Interviewer: Which surface of the target does this nanobody cover?

Designer: A mostly helical patch of a DUF4326 domain-containing protein from Sphingomonadaceae, where hydrophobic side chains lie among polar and charged ones.

Interviewer: The target sequence is: MILRTPRRHQRSRKRGATTPEGIIYCGRPTIRGNPFRADRFGHARSVRLYRRWLSRALTIGDLERLGFNQSEINGLVQWRNRLDRELPTLRGRDLQCWCPLSSRWCHVDALLEAANP

The starting nanobody, numbered sequentially rather than by an antibody scheme, is: EVQLQASGGGLVQAGGSLRLSCAASGRTFSLLPMAWFRQAPGKEREFVTAILPLSDDTSYTDSVKGRFTISRDNAKNTVYLEMNSLKPEDTAVYYCATNTYVSTLGIDKPEGLRYWGQGTQVTVSS

A model of the two together, with the target as the first chain:
């Protein structure tokens, strides 16, 4: 068993770049992307909402208070049900997003924590 | 806040059938996972079955598979448990439960559910 800490990787912006073997892309439109859009909440708040969502600290009532409509809440419930089925497969895997590695705010950091309790 | 009311229990002979109901409060019922647990005297609450929101995917503990069926009616804010081929070992207080998190992880454990109905007694005689 390898006990290495899984890490976040930054995806190359070069045309034709691919995700290296063994690394999982976690940006939109995949189920591993952040459904809390930065253009609605700002980048930091988007990531904080994502972290709460993953840590089961976000209720349907919270979403209503944040102004989500019924269609948006249905989508988040469905998205989370699908993500919950995939989470065990992410354990021990390196994950990739577009954010610079120096970024204070990246949803993949929250995803790494959720997949590797 | 969610309030749950379980009903429909009773005394039945082995091989018989019962239908339990769990009525829920609130306009978000269709988004809630619903689970049934049971507790026999002197034992811990144990998972029986659950139904997931939107997809209506179901899961059952092994001892009830093929005999029990969970269903939900979103128009009536009610979850049902149809219990067939009942056995004396099914004797227990039956509880319905849910939570309001945007996740259904851990609903097969009592600690994963925040809101509990009052139980309804099911007694199966030999």
């Amino acid at each position: 068993m390898i006990l290495r800490t899984p890490r976040r990787h930054q995806r190359s912006r070069k045309r034709g770049a691919t995700t290296p073997e063994g690394i999982i892309y976690c940006g939109r439109p995949t189920i591993r992307g952040n459904p809390f859009r930065a253009d609605r909440f700002g980048h930091a708040r988007s990531v904080r909402l994502y972290r709460r969502w993953l840590s089961r600290a976000l209720t349907i009532g919270d979403l209503e208070r944040l102004g989500f409509n019924q269609s948006e809440i249905n989508g988040l419930v469905q998205w989370r049900n699908r993500l919950d089925r995939e989470l065990p497969t992410l354990r021990g895997r390196d994950l990739q997003c577009w954010c610079p590695l120096s970024s204070r705010w990246c949803h993949v950091d929250a995803l790494l924590e959720a997949a590797n309790p | 806040e969610v309030q749950l009311q379980a009903s429909g229990g009773g005394l039945v002979q082995a091989g018989g059938s019962l239908r339990l109901s769990c009525a829920a409060s609130g306009r978000t019922f269709s988004l809630l996972p619903m689970a049934w647990f049971r507790q026999a005297p002197g034992k811990e609450r144990e998972f029986v079955t659950a139904i997931l929101p939107l997809s209506d995917d179901t899961s059952y503990t092994d001892s009830v598979k093929g005999r029990f069926t969970i269903s939900r009616d979103n128009a009536k804010n009610t979850v049902y448990l149809e219990m067939n081929s009942l056995k004396p070992e099914d004797t227990a207080v039956y509880y319905c439960a849910t939570n309001t998190y945007v996740s259904t992880l851990g609903i097969d454990k009592p600690e994963g559910l925040r809101y509990w109905g009052q139980g309804t007694q099911v007694t199966v005689s030999s």

How are substitutions judged?

Designer: Every structure and outcome here is computed, and none is measured. Each step is compared with the baseline, the best design so far.

Interviewer: Does Leu32Ala, in the binder's CDR1, help or hurt?

Designer: It hurts predicted binding badly. Leu32 only grazes the target's Ile60, yet with alanine no reliable complex emerges. So slight a contact hardly explains that; perhaps leucine supports the loop's shape.

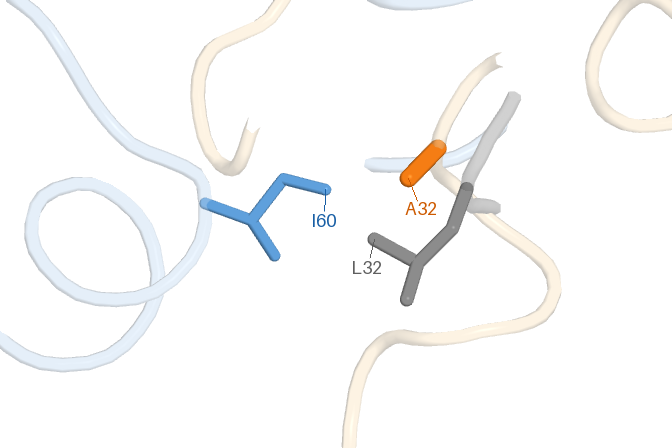
Leu32Ala near target Ile60, with the old side chain gray, the new one orange and target residues blue. Dashes in these pictures mark polar contacts in a single prediction; the text follows the consensus of the predictions, so the two can differ.

Interviewer: Your verdict on Thr104Asp in CDR3: tighter, looser or the same?

Designer: Much looser, by prediction. Thr104 brushes the target's Asn81 and Asp84, and the variant cannot be placed with confidence. The added negative charge may repel Asp84.

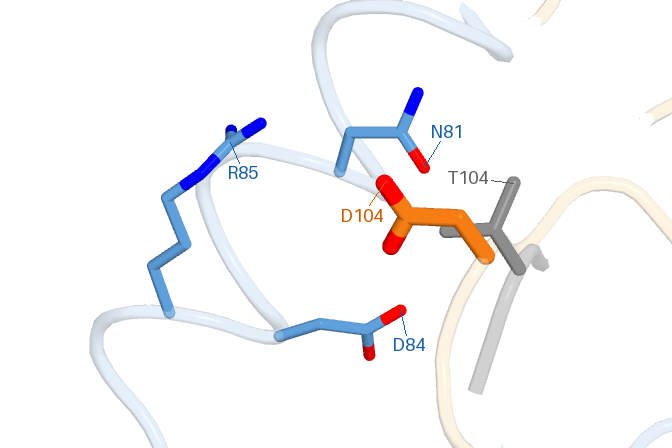
Thr104Asp beside target Asn81, Asp84 and Arg85.

Interviewer: Do Leu31Thr in CDR1 and Leu54Ile in CDR2 make a better binder?

Designer: No, a worse one is predicted. Leu31 rests against target Ile60 and Asn74, whereas threonine only skims that area, and binder Thr28 loses contact with Ile60. Ile54 keeps leucine's contacts with target Asn74, Val77 and Gln78. That suggests position 31 is responsible, though neither substitution is isolated.

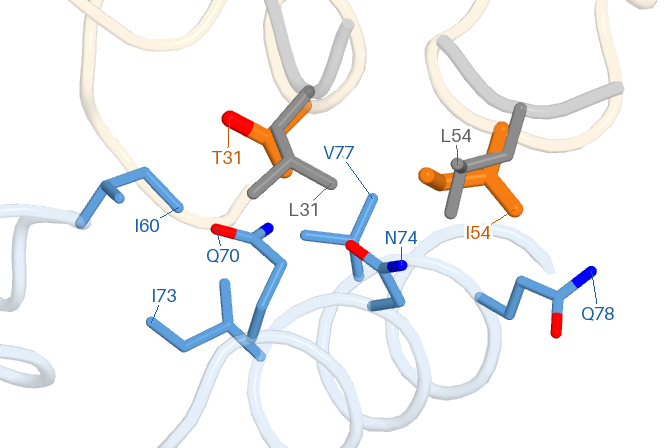
Leu31Thr and Leu54Ile with target Ile60, Asn74, Val77 and Gln78.

Interviewer: Is Val102Tyr in CDR3 predicted to strengthen or weaken binding?

Designer: Neither; predicted binding stays about the same. Valine nestles among target Trp53, Ile60, Leu63 and Val77. Tyrosine keeps those neighbors, reaches Arg80 and hydrogen-bonds to Trp53, but binder Thr100 loses its backbone bond to Ile60. Gains and losses may cancel, and valine stays.

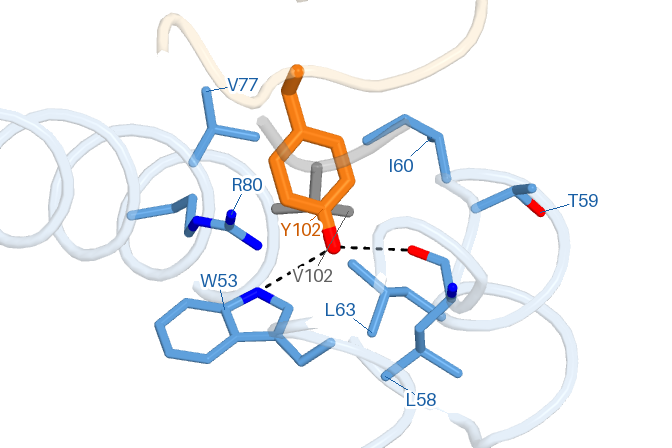
Val102Tyr among target Trp53, Ile60, Leu63, Val77 and Arg80.

Interviewer: Does Leu31Phe help or hurt?

Designer: It hurts greatly in the prediction. Leucine fits against target Ile60 and Asn74, while phenylalanine yields no dependable binding arrangement. A rigid ring may be too bulky here.

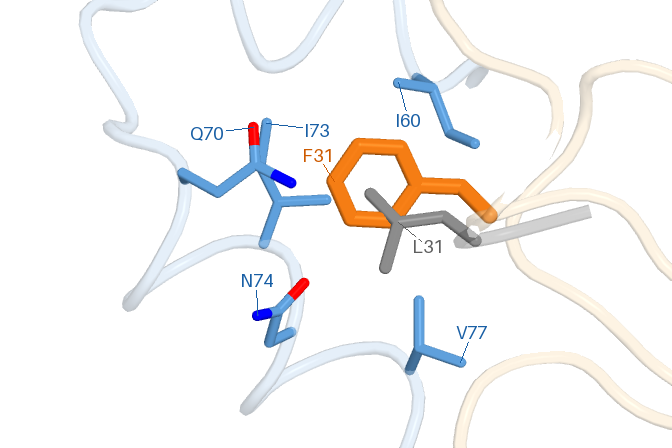
Leu31Phe beside target Ile60, Asn74 and Val77.

Interviewer: Arg27Tyr with Leu32Arg, both in CDR1: tighter, looser or the same?

Designer: Far looser, as computed. The baseline has Arg27 in a salt bridge with target Glu64 and Leu32 lightly touching Ile60; the variant has no trustworthy placement. Either substitution could be responsible, though Leu32Ala also suggests that the leucine matters.

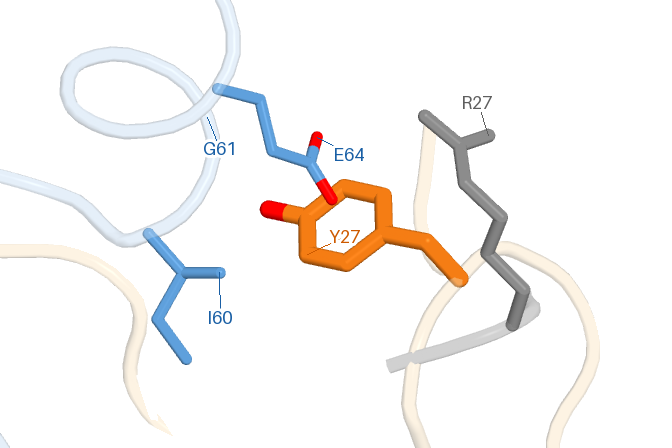
Arg27Tyr overlaid on the earlier design's pose, near target Ile60, Gly61 and Glu64.

Interviewer: Does Tyr101Ile in CDR3 make a better binder?

Designer: Yes, it is predicted to, and it joins the baseline. Tyrosine lies against target Arg56 and Thr59, isoleucine against Arg56 alone. The contacts don't explain the gain; a compact, branched side chain might suit the loop's conformation.

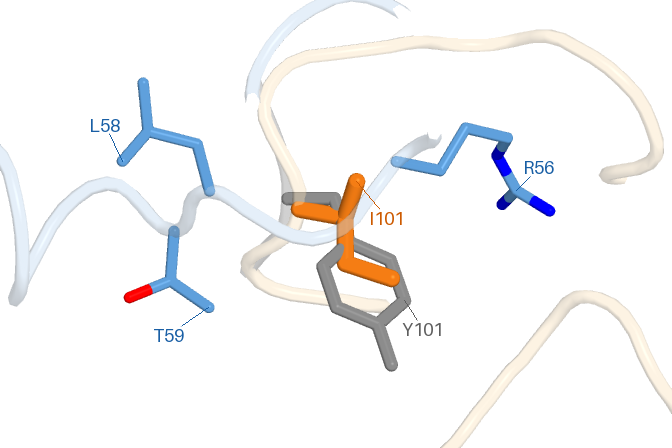
Tyr101Ile with target Arg56, Leu58 and Thr59.

Interviewer: Should Ile101Pro strengthen or weaken binding?

Designer: It is predicted to weaken it sharply. Isoleucine leans on target Arg56, but proline leaves no credible complex. Its ring restricts the backbone, which may disturb the main-chain hydrogen bonds from neighboring Thr100 and Val102 to target Ile60 and Leu58.

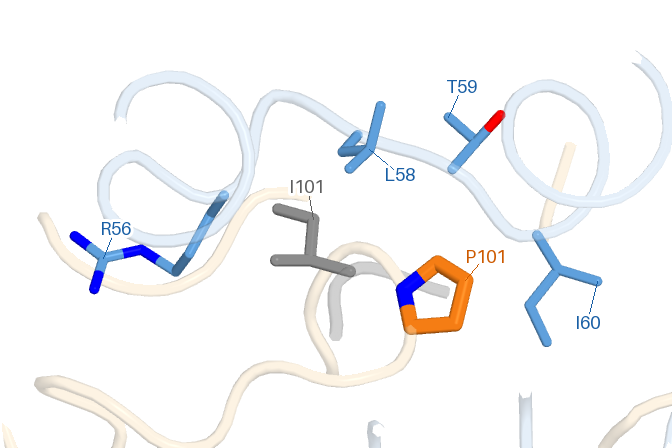
Ile101Pro beside target Arg56, Leu58, Thr59 and Ile60.

Interviewer: Do Arg27Gly and Thr28Tyr, together in CDR1, help or hurt?

Designer: They help predicted binding, and both carry forward. Glycine gives up the salt bridge to target Glu64. Tyr28 keeps threonine's contact with target Ile60 and extends to Glu64, lying against it and forming a hydrogen bond. Binder Thr104 also gains a hydrogen bond to target Asp84. This step alone cannot divide the credit.

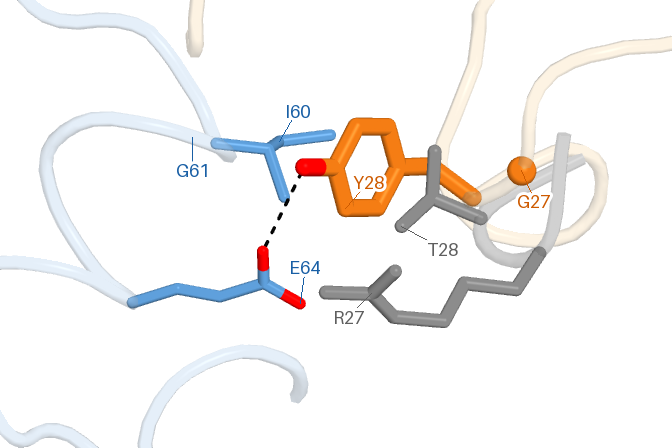
Thr28Tyr and Arg27Gly near target Ile60, Gly61 and Glu64.

Interviewer: And Leu31Tyr: tighter, looser or the same?

Designer: Much looser, as modelled. Tyrosine hydrogen-bonds to target Asn74 and meets Ile73, but loses leucine's contact with Val77. Elsewhere, binder Pro53, Asp57 and Val102 lose their links to target Asn81, Arg85 and Arg80, respectively. The larger ring seems to shift the binder out of position.

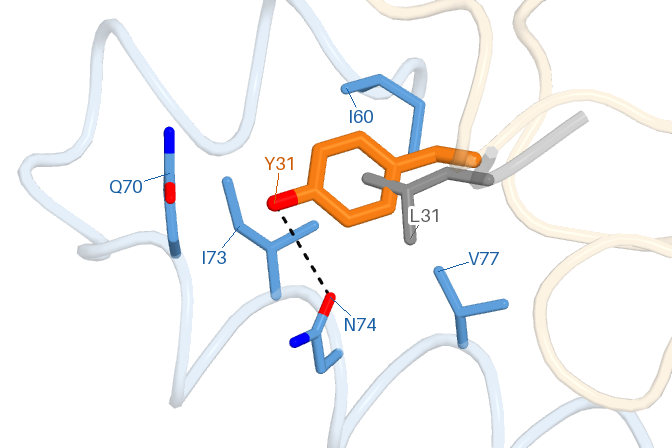
Leu31Tyr among target Ile60, Ile73, Asn74 and Val77.

Interviewer: Does the reversal Gly27Arg make a better binder?

Designer: No, predicted binding is about the same, so glycine stays. Arginine restores the salt bridge with target Glu64 where glycine has no lasting contact. Since either residue serves, the earlier gain appears to come from Thr28Tyr.

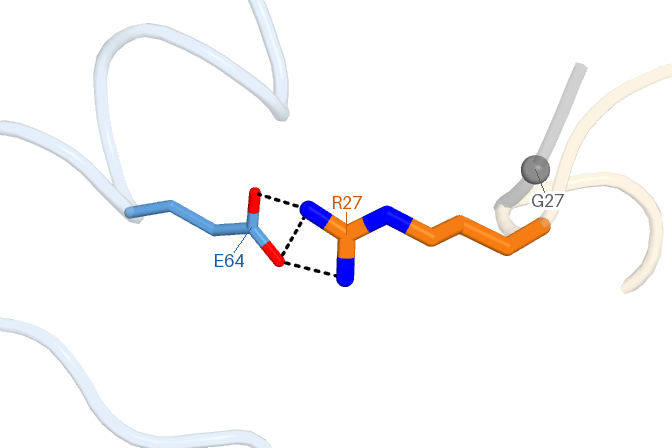
Gly27Arg beside target Glu64.

Interviewer: Do Tyr28Asp in CDR1 and Leu105Asn in CDR3 strengthen or weaken binding?

Designer: They are predicted to weaken it greatly. Asp28 loses target Ile60 and Glu64 and merely brushes Gln70. Asn105, like leucine, touches target Asp84 and bonds to Arg56 through its backbone. Binder Val102 and Ser103 lose their packing against target Arg80 and Arg56, respectively. A short, acidic side chain near Glu64 is the likelier cause, but it isn't tested alone.

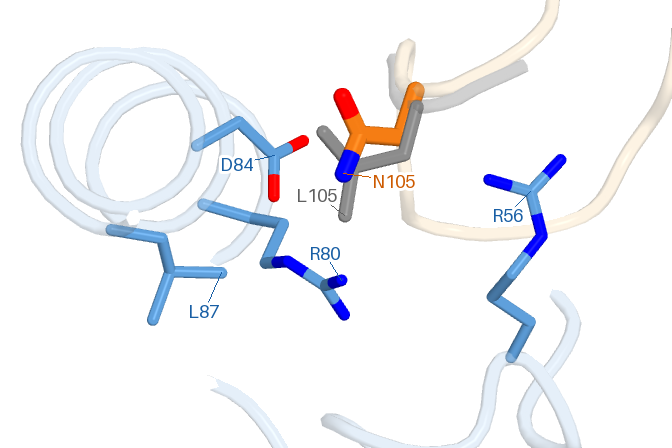
Leu105Asn with target Arg56, Arg80, Asp84 and Leu87.

Interviewer: Does Glu111Asp in CDR3 help or hurt?

Designer: Neither, by prediction, so the baseline stands. Neither residue makes persistent contact with the target, and the charge is unchanged.

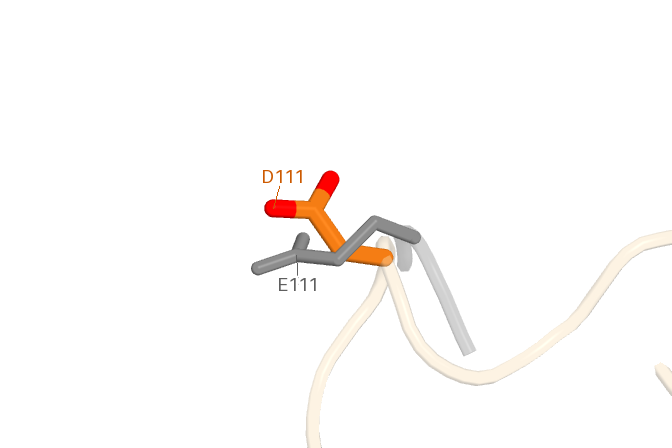
Glu111Asp, with no target residue close enough to draw.

Interviewer: Your verdict on Pro53Asn in CDR2?

Designer: Far looser predicted binding. Proline sits against target Val77, and its backbone hydrogen-bonds to Asn81. With asparagine, the binder's position becomes uncertain. Proline probably supplies both nonpolar surface and a stiffness that a flexible, polar residue lacks.

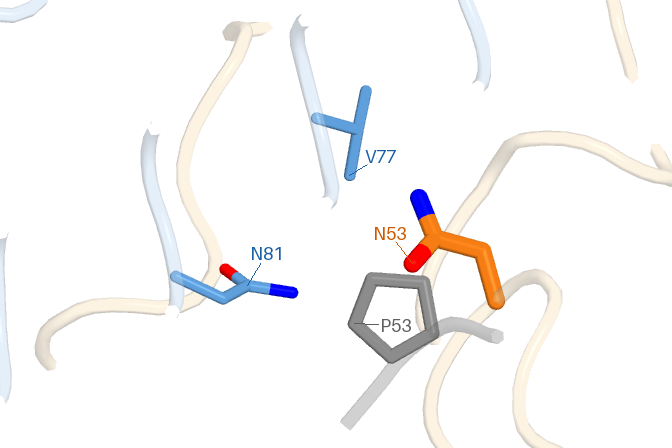
Pro53Asn beside target Val77 and Asn81.

Interviewer: Does Asn99Thr in CDR3 make a better binder?

Designer: Yes, it does in the prediction, and it enters the baseline. Asparagine has no consistent target contact, and threonine only just reaches the target's Arg56. That explains little; its branched side chain may help steady the loop.

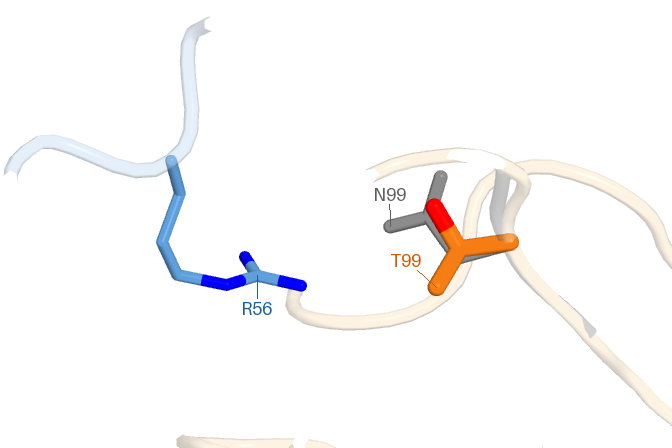
Asn99Thr near target Arg56.

Interviewer: Is Gly27Arg with Ile101Ala expected to strengthen or weaken binding?

Designer: It is expected to weaken it. Arg27 regains the bridge to target Glu64, and alanine, like isoleucine, touches Arg56. Binder Val102 picks up target Leu63, and binder Ser103 adds a backbone bond to Arg56. However, binder Leu31 loses target Val77, and Val102 loses its packing and hydrogen bond with target Arg80. Gly27Arg is neutral on an earlier baseline, so the smaller residue at 101 is the probable cause.

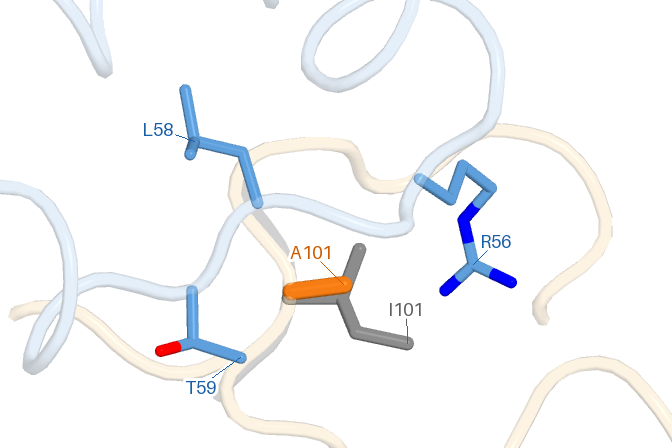
Ile101Ala beside target Arg56, Leu58 and Thr59.

Interviewer: Which design is best overall?

Designer: The one carrying Arg27Gly, Thr28Tyr, Asn99Thr and Tyr101Ile. It is predicted to bind far better than the start, with a confidently modelled interface.

Its sequence is: EVQLQASGGGLVQAGGSLRLSCAASGGYFSLLPMAWFRQAPGKEREFVTAILPLSDDTSYTDSVKGRFTISRDNAKNTVYLEMNSLKPEDTAVYYCATTTIVSTLGIDKPEGLRYWGQGTQVTVSS

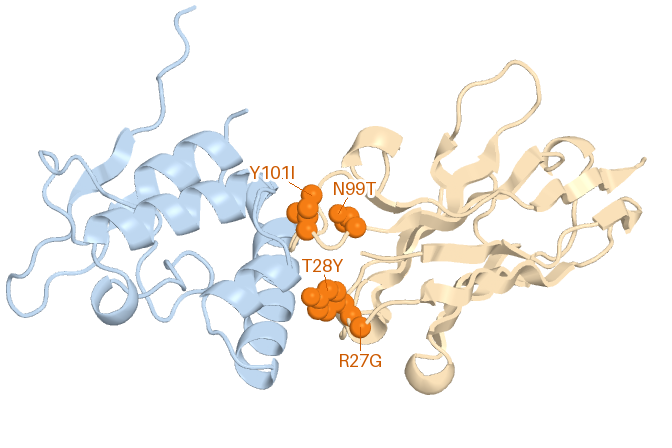
The whole final complex, with the target pale blue, the binder pale orange and side chains that differ from the start as orange spheres.

Interviewer: So what does this target want from a binder?

Designer: The predictions favor well-fitted nonpolar side chains over target Ile60 and Val77, supplied by binder Leu31, Pro53, Leu54 and Val102, with tyrosine tolerated at 102. They prefer tyrosine at binder position 28, spanning target Ile60 and Glu64, along with isoleucine at 101 and threonine at 99, near target Arg56.

Polar contacts complete the modelled interface. Binder Thr100 and Val102 pair with the target's backbone, Ser103 and Thr104 hydrogen-bond to target Asp84, and binder Asp57 forms a salt bridge with target Arg85.

On the binder, the predictions argue against aromatic rings at 31, proline at 101, aspartate at 104 and probably at 28, and giving up Leu32 or Pro53. They favor preserving the overall fit above adding bonds: a salt bridge from position 27 brings no clear gain once Tyr28 is present.